Designing a minibinder against a fly bee-milk protein

The target is a bee-milk protein from Schizophora, a group of flies, and the sequence used here may be just one domain of it.

Target sequence: MVAIGTVLCFFCCFNVTRAWLLAQCGLNESYRVLHLSTHFARVFLSITVESNNFPTLIETQWPDNYLPALAPILYPRREAHANGVHTDCGLIQQATWSQVDSLSRLWVMDMGWSGYNDQADQLTCNPKLLVFDLIRNNLEVLRIDCGKYIRADGNSQVLDIGLGPRTSPCGSEKFLYFVLSDDSHLYAYDILEQRWHHKQLKSKKYSTISEFLPIKPRDLTFNIGGEILISDEDGNLYTAPNIFHNSTLLRSDTIEMFLLGTLLGPTRGLMVDPYGILFYVVTKFGAVVRCEYKEHITTEDSEIIHMTSKNIQQIFFGSEGSVWLLSDRWLRPHDQCISDY

Starting binder, 94 residues: MSLYELANQPISISDLRKFLKLLEEYDKQSPPDFKKLMEELRNMKFDSKEDKNVYILVQNFISQLEEAKSEKERQTLLRFYIALVKHFLRKQER

The site centres on the target's strand residues S302 to T308, together with V282 and A287. Around them lie loop residues D234, L264, G265, K284, F285 and S309, and T299 in a helix. The binder meets this surface mainly through helix 5, with help from helices 1 and 4. All structures and outcomes below are a model's predictions, plausible but not verified by experiment.

Each variant is compared with the baseline, meaning the best design up to that point. Substitutions always refer to the binder.

1. In the Y4→Q, F80→Y, L84→F variant, predicted binding is much weaker than in the baseline. Q4 adds hydrogen bonds to the backbone of target F285 and T308, but on helix 5, Y80 loses target V282 and F84 loses target I304. Binder L3 and Q64 also come off F285. A hydroxyl at 80 and a bulkier ring at 84 may fit this greasy patch poorly, though their effects can't be separated. The starting design stays.

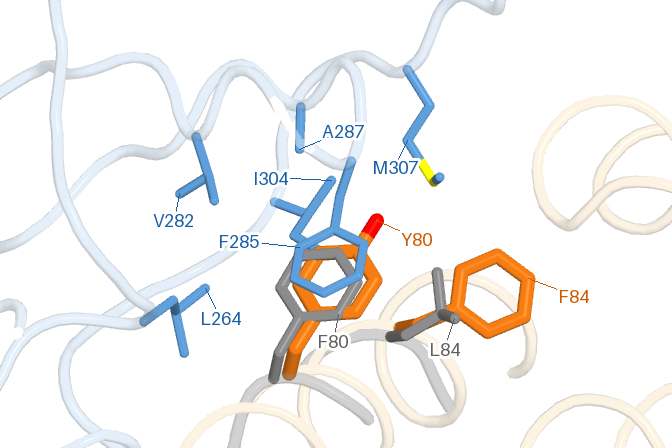
F80→Y and L84→F near target V282, F285, I304 and M307, with old side chains gray, new ones orange and target residues blue. Throughout, dashed lines are the polar contacts of just the one model drawn; a bond that most other predictions lack is treated as absent in the text.

2. Here's my read on L3→M, E73→L and A83→L: probably a loss in affinity. M3, on helix 1, reaches target M307 as well as F285, and L83, on helix 5, adds target T299 and S302. However, leucine at 73 cannot keep the salt bridge to target K284. Binder K72 also loses its salt bridge to D234, and R79 trades its packing for a hydrogen bond to the T262 backbone. The extra hydrophobic contact apparently fails to make up for these changes, so none is kept.

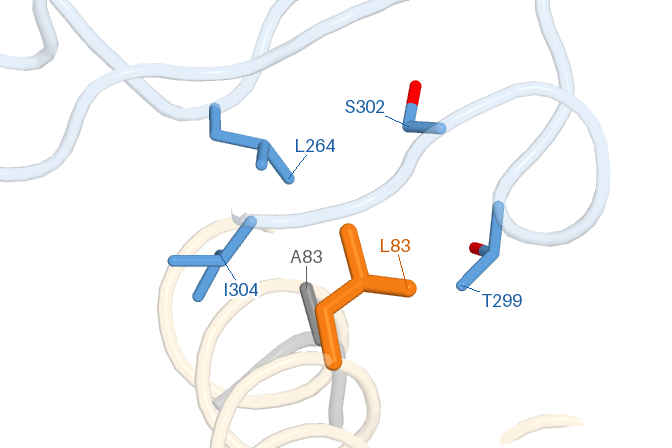
A83→L with target L264, T299, S302 and I304.

3. Were the binder to take on A83→V and R90→H, the expected result would be no real change in binding. V83 adds target S302 and E303 to alanine's contacts with L264 and I304. H90, further along helix 5, gives up arginine's salt bridge to E303 and its hydrogen bond to the I304 backbone. Either a gain offsets a loss, or neither matters much. The baseline is unchanged.

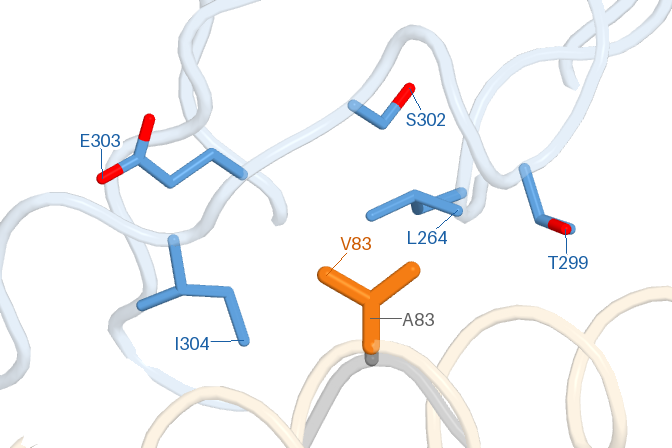
A83→V with target L264, S302, E303 and I304.

4. Variant I56→M, H87→F is predicted to be affinity-enhancing. On helix 5, H87 touches only target I304, where it hydrogen-bonds to the backbone. F87 gives up that bond but lies along I304, I305, H306 and M307, a largely hydrophobic stretch that should suit a nonpolar ring. Position 56, on helix 4, has no stable target contact with either residue, so F87 is the likelier cause, though it isn't tested alone. Both substitutions enter the baseline.

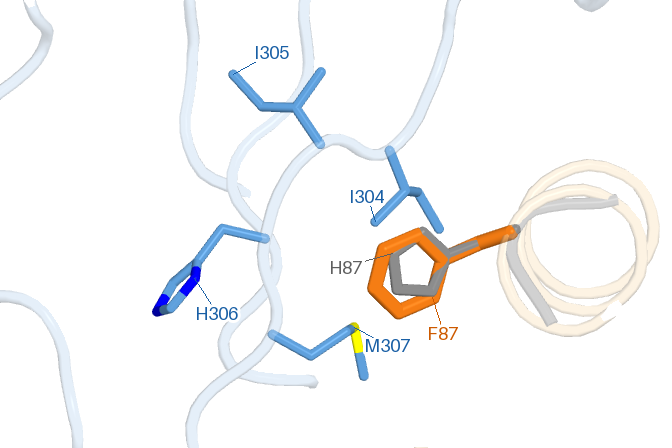
H87→F beside target I304, I305, H306 and M307.

5. With Y4→A, K72→H and Y81→F, the modelled bond with the target is stronger than in the baseline. A4 still sits against target M307, T308 and S309, so the tyrosine ring seems unnecessary there. H72 replaces the salt bridge to target D234 with packing and a hydrogen bond to its backbone. F81 only grazes target F285, which Y81 rests against. These contacts don't single out the source of the gain. All three substitutions are carried forward.

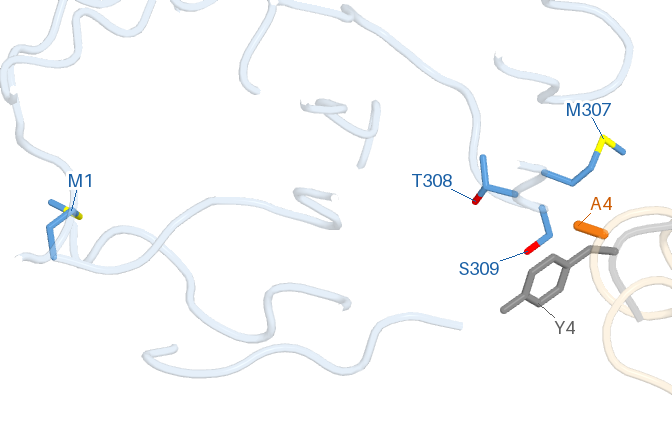
Y4→A with target M307, T308 and S309.

6. My read on F80→D, F81→M and L84→F is a probable large loss in affinity. The model cannot place this binder reliably, so there are no new contacts to interpret. In the baseline, F80 covers target V282, F285, A287 and I304, and L84 covers I304 and M307. Burying a charged aspartate among such residues should be costly, but F84 and M81 may contribute too. The baseline stands.

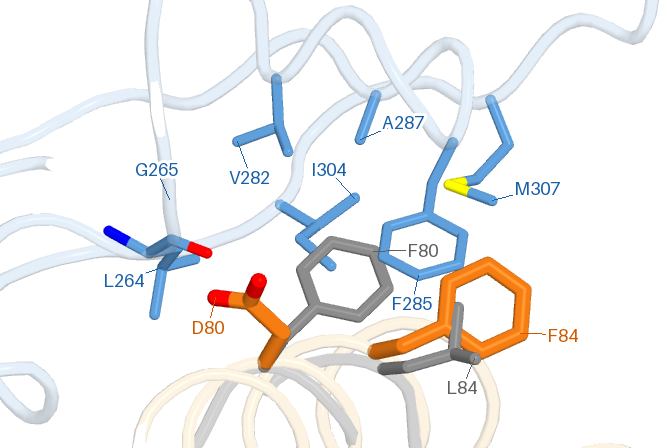
F80→D and L84→F, with the variant overlaid on the earlier design's pose, near target V282, F285, I304 and M307.

7. If the binder takes on D27→N and N60→H, the prediction is essentially unchanged binding. Position 27 is on helix 2 and position 60 on helix 4, and neither holds a lasting contact with the target before or after. A neutral result makes sense for polar swaps outside the interface. Neither is adopted.

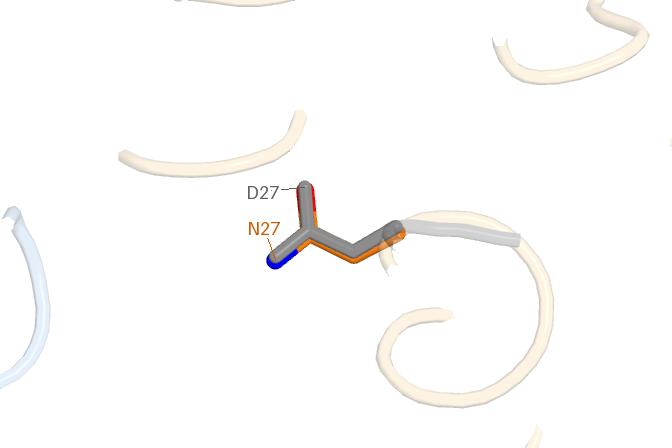
D27→N, with no target residue near enough to be drawn.

8. Variant L3→K, T76→L, R79→Q comes out as affinity-lowering in the model. K3 keeps target F285 and adds M307. L76, on helix 5, skims more of the target around L264 and G265 than threonine does, without settling against it. Q79 retains target T299 and gains a hydrogen bond to it. The contacts don't explain the loss, although a charge beside F285 and M307 could be unfavorable. The baseline is retained.

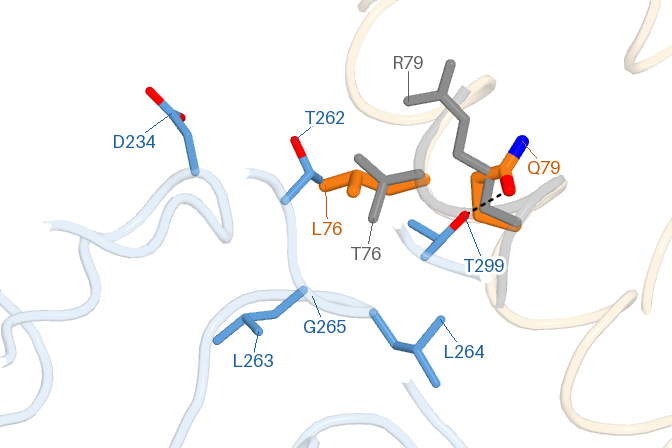
T76→L and R79→Q with target D234, T262, L264, G265 and T299.

9. In the A4→M, F80→V variant, binding is computed to be far weaker than in the baseline. M4 touches the same target residues as alanine. V80 keeps F285 and picks up L264 but no longer reaches V282, A287 or I304, and binder Q64 stops packing against F285. Valine is hydrophobic, yet probably too short to fill the space the ring occupies. Both substitutions are dropped.

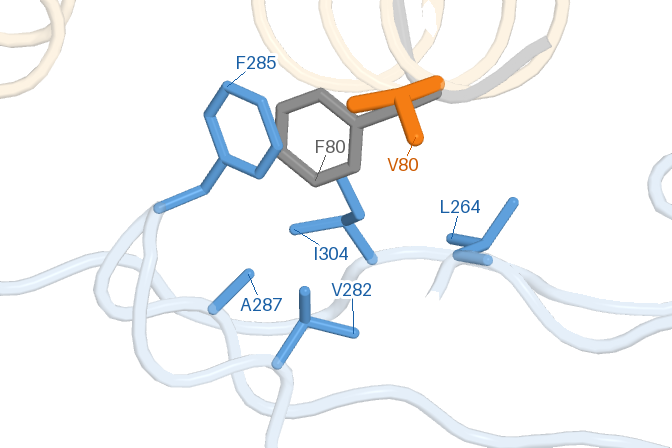
F80→V among target L264, V282, F285, A287 and I304.

10. For F19→L, Q64→N and T76→V, my read is probably no real difference in affinity. Position 19, on helix 2, stays out of the interface. N64, on helix 4, preserves glutamine's hydrogen bond to target K284 and its contact with F285, while V76 only brushes the target. Binder D27 and I82 gain contacts with T299, and E73 loses its salt bridge to K284, which suggests that bridge is not indispensable. The baseline stays as it is.

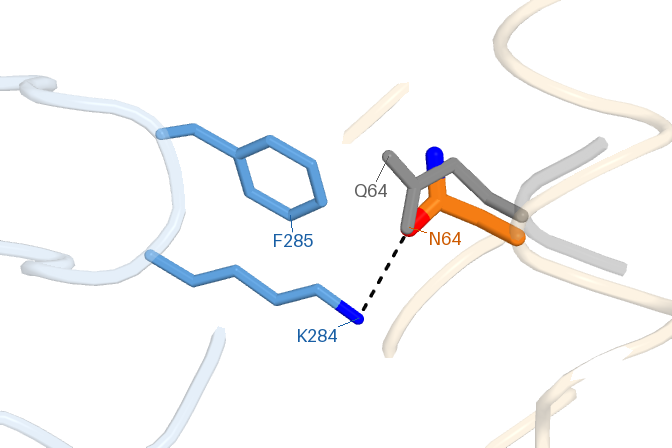
Q64→N next to target K284 and F285.

11. Were the binder to carry A4→Q and F80→W, the predicted result would be weaker binding. Locally both look reasonable: Q4 adds a hydrogen bond to the target's F285 backbone, and W80 keeps all of phenylalanine's partners while adding L264. But binder Q64 and E73 lose their bonds to K284, and L77 leaves F285. The larger ring may be nudging its neighbors off that loop, though Q4 could share the responsibility. Neither is kept.

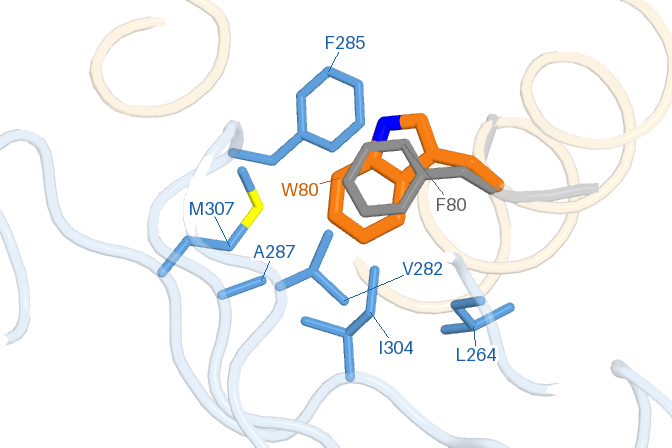
F80→W among target L264, V282, F285, A287 and I304.

12. Variant E73→P, T76→K, F87→I is predicted to be strongly affinity-lowering. P73 loses the salt bridge to target K284, and proline may also distort helix 5. K76 gains a hydrogen bond to the D234 backbone, while binder H72 loses D234 altogether. I87 makes only glancing contact with the target, where phenylalanine lies along I304 to M307. Both ends of the helix appear to lose their grip, and the baseline holds.

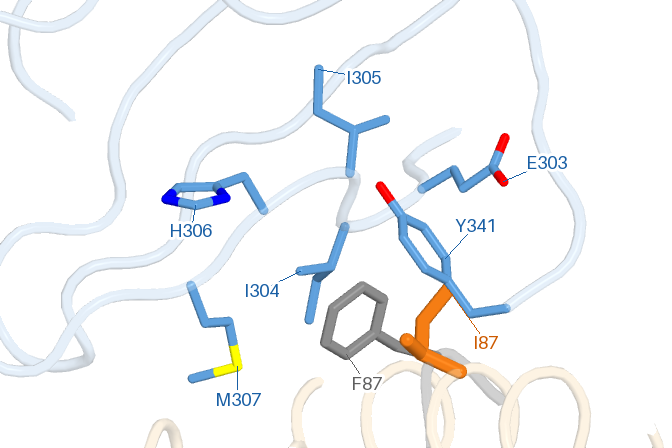
F87→I with target E303, I304, I305, H306 and M307.

13. With F80→V and F87→R, the modelled bond with the target is much weaker than in the baseline. V80 touches only target F285. R87 keeps I304 and I305 and hydrogen-bonds to the I305 backbone, but misses H306 and M307. Binder L3 and Q64 lose their contacts too. V80 also features in the large loss of variant 9, so the arginine's share is uncertain. The baseline remains.

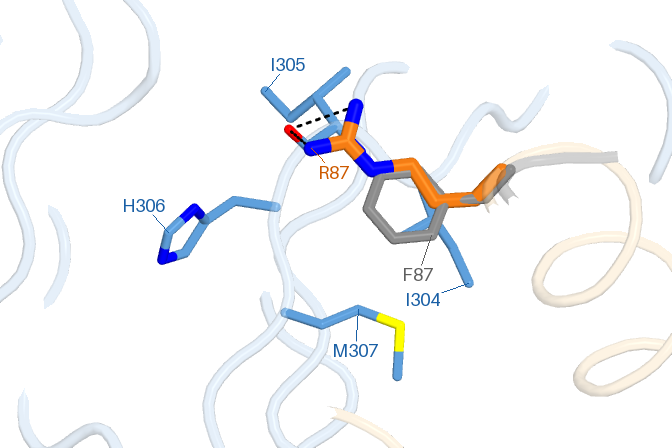
F87→R beside target I304, I305, H306 and M307.

14. Here's my read on A4→Q, F81→M and L84→H: probably a large drop in affinity. Q4 loses target S309, M81 has no stable contact, and H84 keeps M307 but loses I304. Binder L3 and Q64 let go of the target, despite new contacts from D27 and R79. Since A4→Q accompanies a smaller loss in variant 11, a polar ring replacing L84 is a plausible contributor, but M81 can't be excluded. These are not adopted.

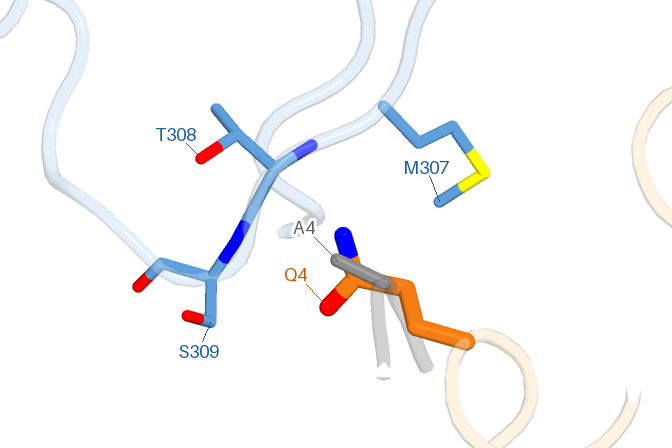
A4→Q with target M307, T308 and S309.

The best design overall is variant 5, which carries Y4→A, I56→M, K72→H, Y81→F and H87→F. It is predicted to bind better than the starting design, and its interface is modelled with confidence.

Final sequence: MSLAELANQPISISDLRKFLKLLEEYDKQSPPDFKKLMEELRNMKFDSKEDKNVYMLVQNFISQLEEAKSEHERQTLLRFFIALVKFFLRKQER

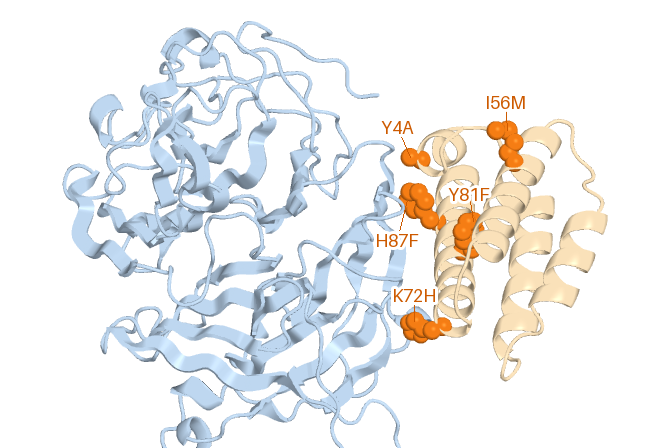
The whole final complex, with the target pale blue, the binder pale orange and side chains that differ from the start as orange spheres.

For this target, the predictions favor a closely fitted hydrophobic face on binder helix 5. That means phenylalanine at 80 against target V282, F285, A287 and I304, leucine at 84 against I304 and M307, and phenylalanine at 87 along I304 to M307. Alanine or valine appears acceptable at 83. Around this core, the favored design has binder L3, Q64 and L77 on target F285, alanine at 4 beside M307 to S309, and histidine at 72 against D234. The salt bridges from binder E73 and R90 look more negotiable.

The predictions argue against making position 80 smaller, larger or more polar, putting a ring at 84, replacing F87 with isoleucine or arginine, or placing proline at 73. Every variant changes several residues, so these preferences are inferences. Throughout, an added hydrogen bond or a wider spread of contacts is a poorer guide to predicted affinity than keeping the hydrophobic core and its neighbors seated.